The starting design is a nanobody that sits against a patch of loops on its target, a RidA family protein.

Target sequence: MSKVQRFYSDSLPYPRGHYSHASIAGGLMFVSGQLPFDREGKPVGPGFVEQTEAVLANLMTVIESAGATREDIVKVTVFIAGIEHWPEFDKVYAATMGDVRPARSVVPVPELHYGFLVELEAVVAVPG

Starting nanobody: EVQLVESGGGLVQAGGSLRLSCVASGITGNLDAMAWYRQPPGNERDWVATILDDDTTYADSVKGRFTVSRDNAKNTLYLQMNSLEPEDTATYYCWDMKRNIWGQGTLVTVSS

In silico complex, binder last:
Amino acid sequence: MSKVQRFYSDSLPYPRGHYSHASIAGGLMFVSGQLPFDREGKPVGPGFVEQTEAVLANLMTVIESAGATREDIVKVTVFIAGIEHWPEFDKVYAATMGDVRPARSVVPVPELHYGFLVELEAVVAVPG
Amino acid sequence: EVQLVESGGGLVQAGGSLRLSCVASGITGNLDAMAWYRQPPGNERDWVATILDDDTTYADSVKGRFTVSRDNAKNTLYLQMNSLEPEDTATYYCWDMKRNIWGQGTLVTVSS
């Protein structure tokens, strides 16, 4: 058997590209970069706040599909298209995470695929 | 300067077909991330379909009946609408996601 499990959530559209929703190895789930699509595959936008809410919701969907909760998030890495979005990202993120404080990186980038303003990935602890 | 212009709307009987066009002017790049939306009379704008590179996605209400396609040489996005129903009556808009611009819309009326 492979040491790496390819993971797909039934609650999100099948990935458009050559990737899984996540990969699991060694008790850790590596969640693929989430773009602001809703559960039907509709692009969310153009607003930054609604896109941020969408990527965080997608992350929670993948996490919950694997039997984990936000308490199990180890690290979140976030890409934003423009440093000016940092304060609004921080506000929405804090509201979503509540008392949970994972390791975090927020990285400004020149642009993201399809003109989106935010993308994020995560590492999550999952049962064995 | 950059504009999207929809055309091809009109009156059609239920069961009929129409092909909508969305012509982009004032741009030199590809139409890599495009969507169709529609606004039924007295209602909010609803998502219809998206084309991202070569991948297409459709709202459940139109799957199997509508097809989105693109001709980059003509800077044109298409929506082929088959088996039209009265519920498809709406003003149809195209959206260029990367440039965040909308067309002015084309009216489709489906009579019973």

Binder residues A33, L52, D53 and K98 gather around target Y114, while framework W47 lies along target E40 to P43. CDR3 also covers target G45, P46 and F116. All structures and effects described here are model predictions, untested by experiment.

Each mutant is made from the best design so far, the parent sequence, and its edits are kept only if it improves on that parent. Residues belong to the binder unless marked as the target's.

## Mutant 1: positions 33, 50 and 95

The edits are A to I at position 33, T to E at position 50 and W to L at position 95. The old residues touch target Y114, P43 and the G45–P46 pair, respectively. Predicted recognition of the target is far poorer than in the parent sequence. No reliable pose emerges, so the loss cannot be traced to any one edit.

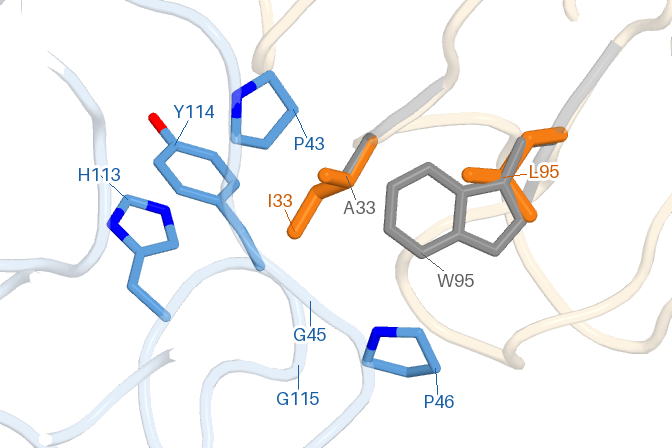
W to L at position 95 and A to I at position 33 are overlaid on the parent's pose near target P43, G45, P46 and Y114, with old side chains gray, new ones orange and target residues blue. The close-ups each come from a single predicted structure, whose polar contacts are dashed; a bond that most other predictions lack is treated as absent in the text.

## Mutant 2: positions 31, 33 and 55

This mutant combines L to Y at position 31, A to V at position 33 and D to W at position 55. L31 has no steady contact, A33 touches target Y114, and D55 meets target R16. Versus the parent sequence, it is predicted to be an equally good binder and is set aside. Y31 reaches target Y114, V33 adds target P43 and F116, and W55 adds target F37. Losses elsewhere, including D53's hydrogen bond to target Y114, may offset this packing.

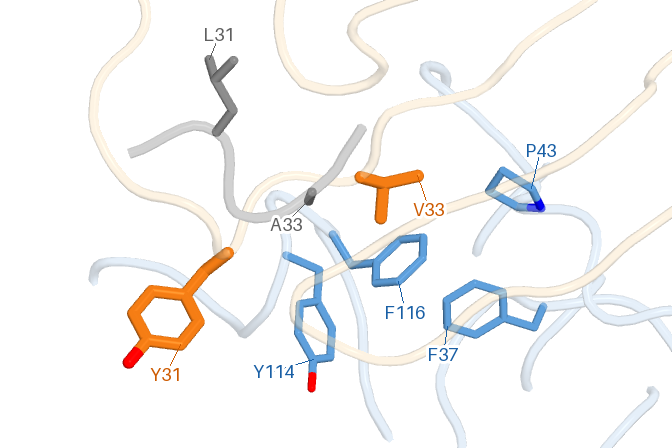
A to V at position 33 and L to Y at position 31, with target F37, P43, Y114 and F116.

## Mutant 3: position 52

L to W at position 52 enlarges a CDR2 residue lying against target R16, F37 and Y114. In comparison to the parent sequence, the mutant shows a large loss of predicted affinity. It cannot be placed with confidence, perhaps because an indole is too bulky for this space.

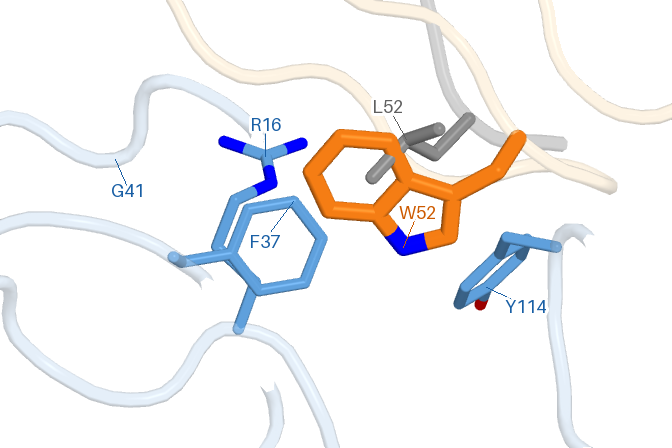
L to W at position 52, with target R16, F37 and Y114.

## Mutant 4: position 57

T to S at position 57 removes a methyl group from a CDR2 residue that only grazes target R16, E40 and G41. Modelled recognition is about equal to that of the parent sequence, so threonine stays. Serine still brushes target R16 and G41, suggesting that the methyl contributes little here.

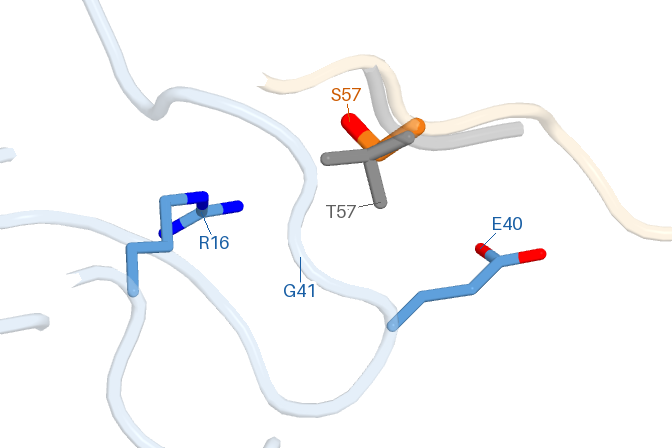
T to S at position 57, with target R16, E40 and G41.

## Mutant 5: position 100

N to Y at position 100 replaces a CDR3 residue resting on target P46. Versus the parent sequence, this mutant is expected to be the weaker binder. Tyrosine keeps that contact and hydrogen-bonds to target Q51 and the target G115 backbone, while D55 leaves target R16. These mostly added contacts do not explain the decline.

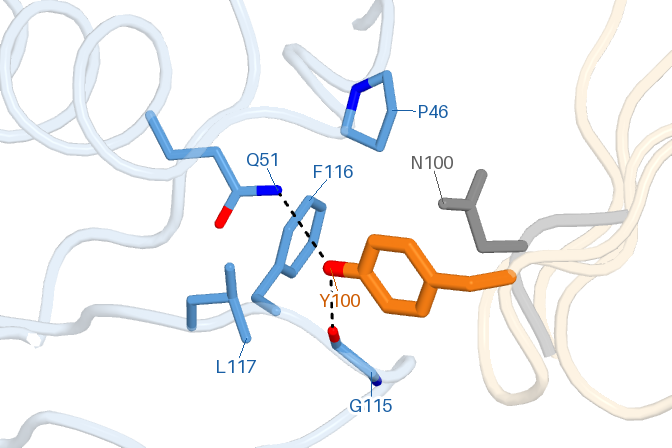
N to Y at position 100, with target P46, Q51 and G115.

## Mutant 6: positions 33, 52 and 55

A to V at position 33 and D to W at position 55 return, now with L to T at position 52. Between them, the old residues touch target R16, F37 and Y114. In comparison to the parent sequence, the mutant gains predicted affinity and becomes the new parent.

V33 contacts target F37, P43 and Y114, T52 keeps only target Y114, and W55 covers target R16, F37 and G41. T50 gains a hydrogen bond to the target G41 backbone. A smaller residue at 52 may make room for its enlarged neighbours, although this mutant isolates none of the edits.

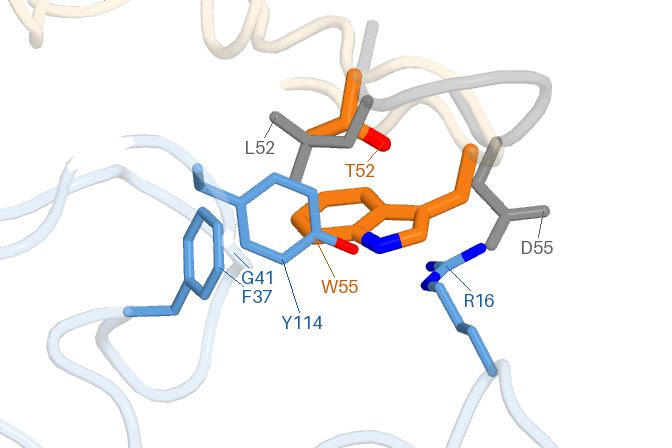
D to W at position 55 and L to T at position 52, with target R16, F37, G41 and Y114.

## Mutant 7: position 97

M to W at position 97 alters the CDR3 contact with target F116. Predicted recognition is far poorer than in the parent sequence. Tryptophan also reaches target P43, P46, Q51 and G115, but V33 leaves target F37 and T50 loses its hydrogen bond. The rigid ring may displace neighbouring contacts that flexible methionine accommodates.

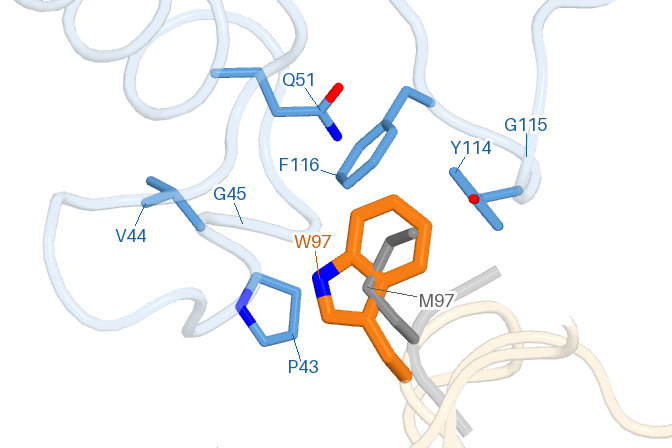
M to W at position 97, with target P43, Q51, G115 and F116.

## Mutant 8: position 31

L to Y at position 31 now comes alone, at a CDR1 site with no lasting target contact. Versus the parent sequence, the mutant is predicted to be the stronger binder, and the edit is kept. Tyrosine only skims target Y114, so the benefit may be indirect: W55 gains a hydrogen bond to target Y114, and W47 meets target G41.

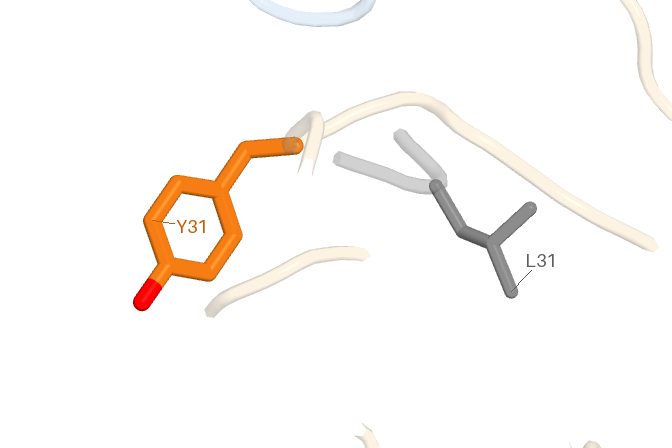
L to Y at position 31, with the old binder overlaid on the new pose and no target residue near enough to draw.

## Mutant 9: position 52

T to D at position 52 puts a charge where threonine rests against target Y114. In comparison to the parent sequence, computed affinity falls sharply. Aspartate keeps that contact and forms a salt bridge with target R16, but V33, Y37 and T50 lose contacts. The ion pair may not repay the cost of stripping water from a carboxylate among aromatic rings.

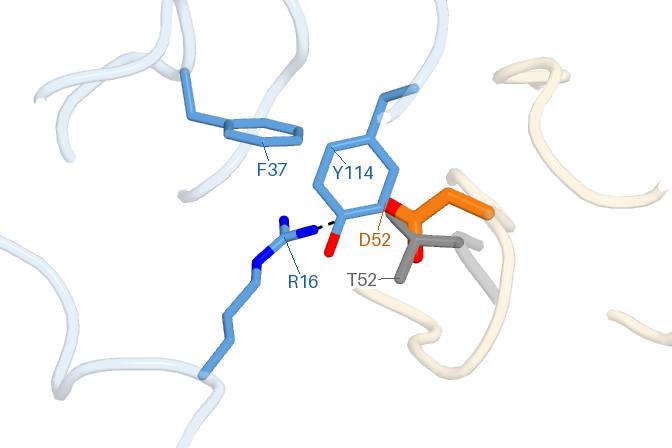
T to D at position 52, with target R16, F37 and Y114.

## Mutant 10: positions 32, 53 and 98

The edits are D to E at positions 32 and 53, and K to R at position 98. D32 grazes target Y114, D53 hydrogen-bonds to target H113, and K98 pairs with target E111 while touching target G115. Modelled recognition is poorer than in the parent sequence. The bonds to target H113 and E111 survive, but E32 has no steady partner, R98 leaves target G115, and W55 loses its hydrogen bond. With every charge conserved, side-chain shape seems to matter somewhere in this group.

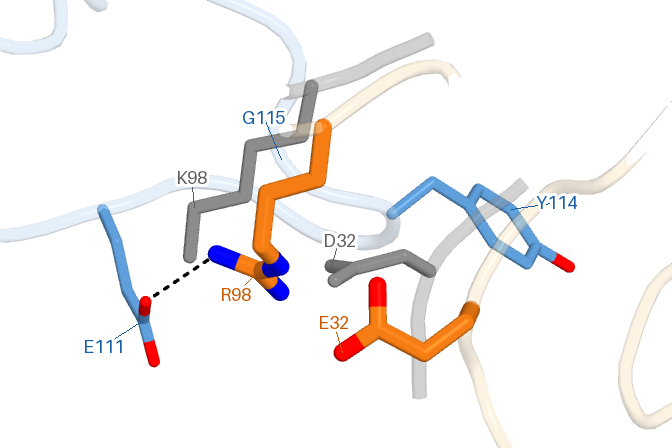
K to R at position 98 and D to E at position 32, with target E111, Y114 and G115.

## Mutant 11: position 98

K to Q at position 98 neutralizes the partner of target E111. Versus the parent sequence, this mutant is predicted to bind more weakly. Glutamine still touches target G115 but forms no salt bridge, which points to a useful role for the positive charge.

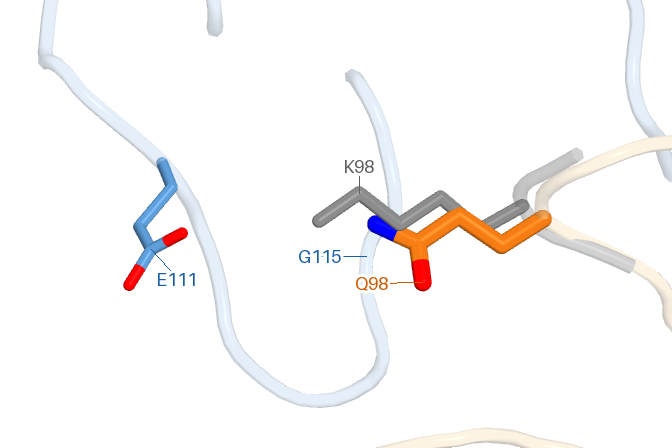
K to Q at position 98, with target E111 and G115.

## Mutant 12: position 54

D to A at position 54 replaces a CDR2 residue hydrogen-bonded to target Y114. In comparison to the parent sequence, the mutant shows a gain in predicted affinity and is carried forward. Alanine makes no steady contact, but D53 now packs against target H113 and M97 against target P46. Removing a charge next to D53 may let the loop settle better, outweighing the lost bond.

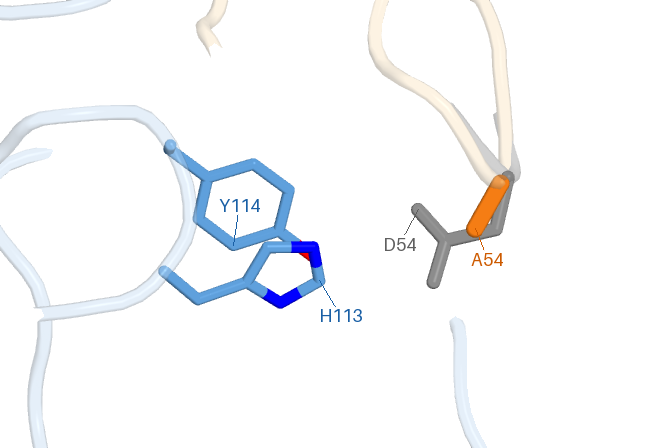
D to A at position 54, with target H113 and Y114.

## Mutant 13: position 32

D to N at position 32 neutralizes a CDR1 residue that only brushes target Y114 and G115. Predicted recognition is much poorer than in the parent sequence. Asparagine packs against target Y114, but the parent's backbone-to-backbone hydrogen bonds from Y31 and V33 to that residue disappear, as does D53's bond to target H113. Aspartate may hold CDR1 in the shape this pairing needs.

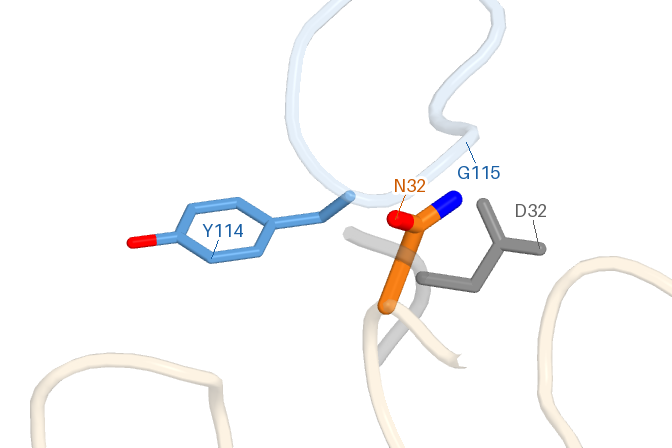
D to N at position 32, with target Y114 and G115.

## Mutant 14: position 33

V to L at position 33 lengthens a side chain seated against target P43 and Y114. Versus the parent sequence, this mutant is expected to be a far weaker binder. Leucine adds target F37, yet the backbone pairing with target Y114 is lost, along with the hydrogen bonds of T50 and D53. The extra bulk probably wedges these partners apart.

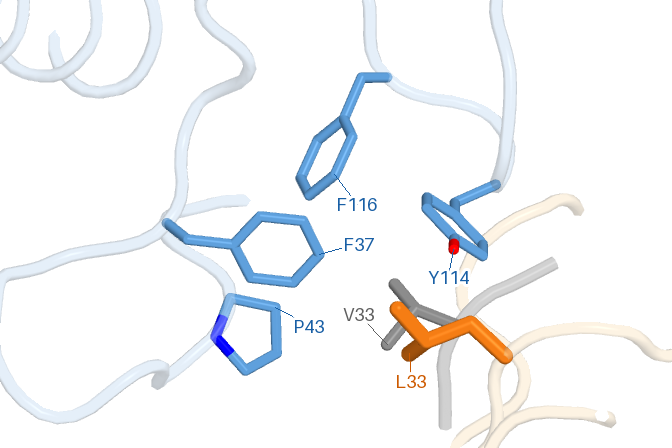
V to L at position 33, with target F37, P43 and Y114.

## Mutant 15: position 32

D to Y at position 32 places a ring where aspartate lightly touches target Y114 and G115. In comparison to the parent sequence, the mutant shows a large loss of modelled affinity. Tyrosine merely grazes target Y114, and the backbone pairing is lost again. That an amide and a ring share this effect supports a structural role for aspartate.

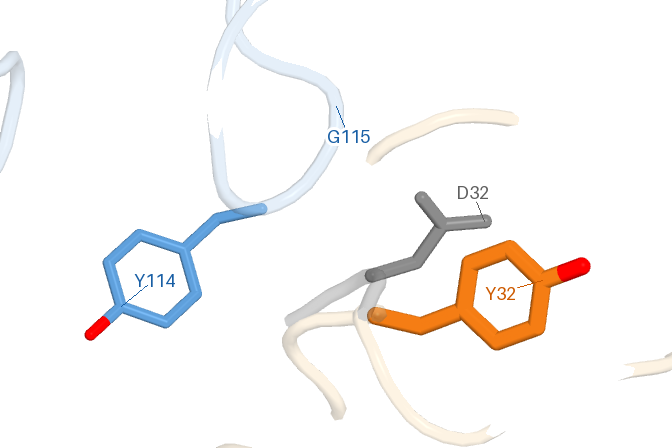
D to Y at position 32, with target Y114 and G115.

## Mutant 16: positions 52, 53 and 98

T to I at position 52, D to F at position 53 and K to L at position 98 replace partners of target Y114, H113 and E111, respectively. Computed recognition is far poorer than in the parent sequence. No dependable pose is found. Losing the polar interactions of D53 and K98 is a plausible cause, but the edits cannot be separated.

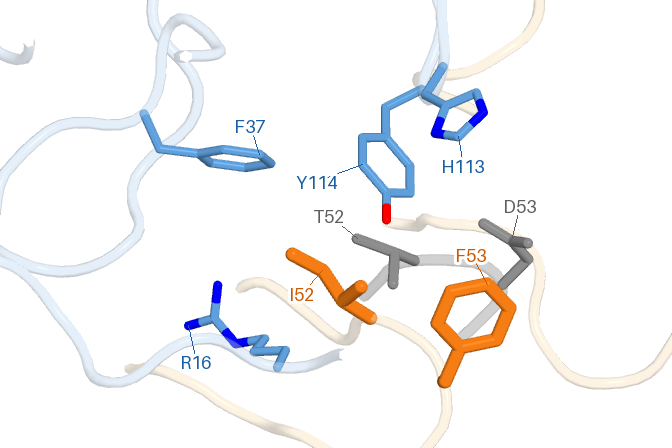
T to I at position 52 and D to F at position 53, with target R16, F37, H113 and Y114.

## Mutant 17: position 57

T to Y at position 57 changes a residue that now hydrogen-bonds to target R16 and packs against target R16 and G41. Versus the parent sequence, the mutant is predicted to bind much more weakly. Tyrosine retains only target G41, and Y31 loses its backbone bond to target Y114. Since serine was tolerated earlier, the site seems to suit a small hydroxyl residue.

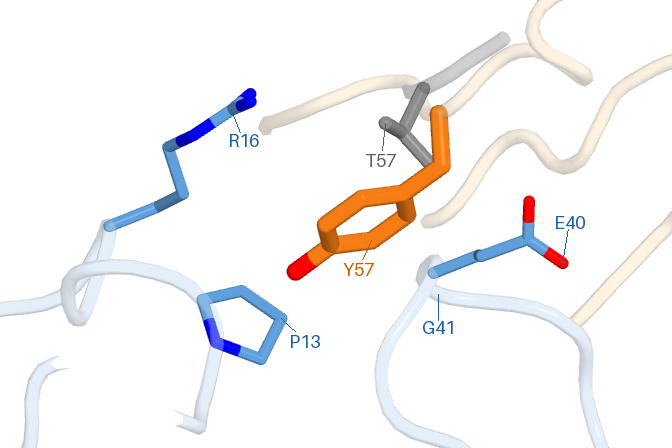
T to Y at position 57, with target R16, E40 and G41.

## Mutant 18: position 55

W to D at position 55 restores the starting residue where tryptophan covers target R16 and F37 and hydrogen-bonds to target Y114. In comparison to the parent sequence, predicted affinity drops steeply. Aspartate forms a salt bridge with target R16 but reaches neither aromatic residue. As at position 52, pairing with this arginine appears to be poor compensation.

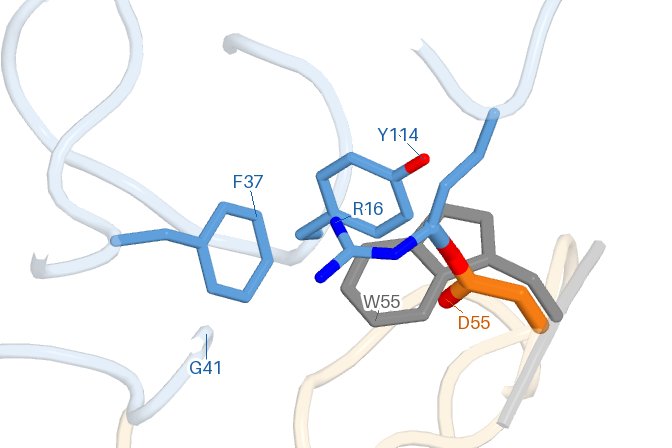
W to D at position 55, with target R16, F37 and Y114.

## Mutant 19: position 33

V to A at position 33 trims the side chain touching target P43 and Y114. Modelled recognition is far poorer than in the parent sequence. Alanine keeps the backbone bond to target Y114 but loses the packing, and W55 loses its hydrogen bond. Valine apparently fills a space that alanine leaves open and leucine crowds.

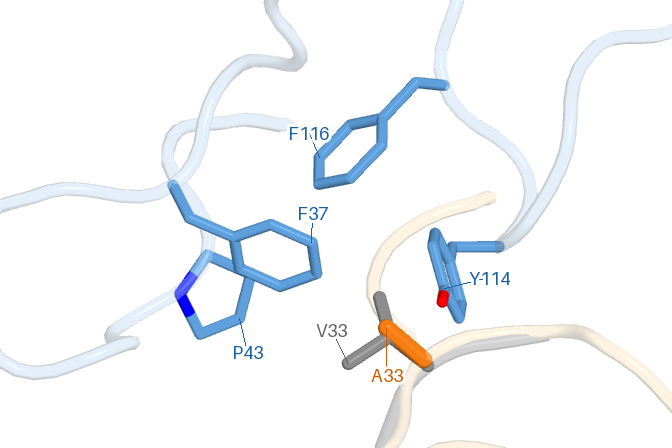
V to A at position 33, with target P43 and Y114.

## What the target favors

The best design is mutant 12, which carries Y31, V33, T52, A54 and W55 and is predicted to bind far better than the starting nanobody.

Final sequence: EVQLVESGGGLVQAGGSLRLSCVASGITGNYDVMAWYRQPPGNERDWVATITDAWTTYADSVKGRFTVSRDNAKNTLYLQMNSLEPEDTATYYCWDMKRNIWGQGTLVTVSS

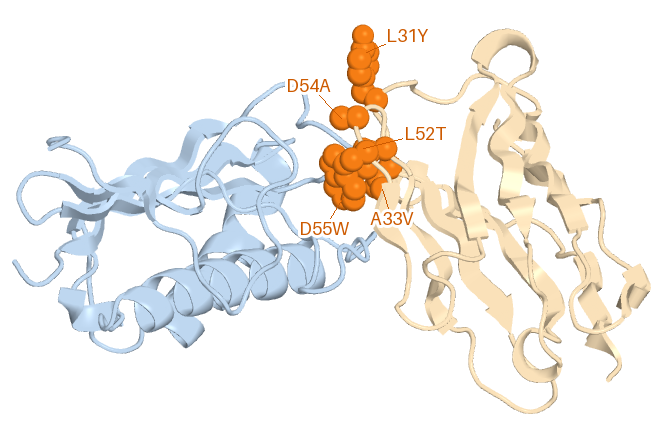
The final complex, with the target pale blue, the binder pale orange and side chains that differ from the start as orange spheres.

The predictions favor an interface built around target Y114. CDR1 pairs with its backbone and does best with tyrosine at 31, aspartate at 32 and valine at 33. In CDR2, the preference is for small, neutral threonine at 52, aspartate at 53 facing target H113, alanine at 54, tryptophan at 55 across target R16 and F37, and a small hydroxyl residue at 57. In CDR3, it is for flexible methionine at 97 against target F116, lysine at 98 opposite target E111, and asparagine over tyrosine at 100.

The predictions disfavor large rings at 52, 57 and 97, acids at 52 or 55, and replacement of D32. On this surface, added contacts tend not to help when they cost the backbone hydrogen bonds to target Y114 and G41.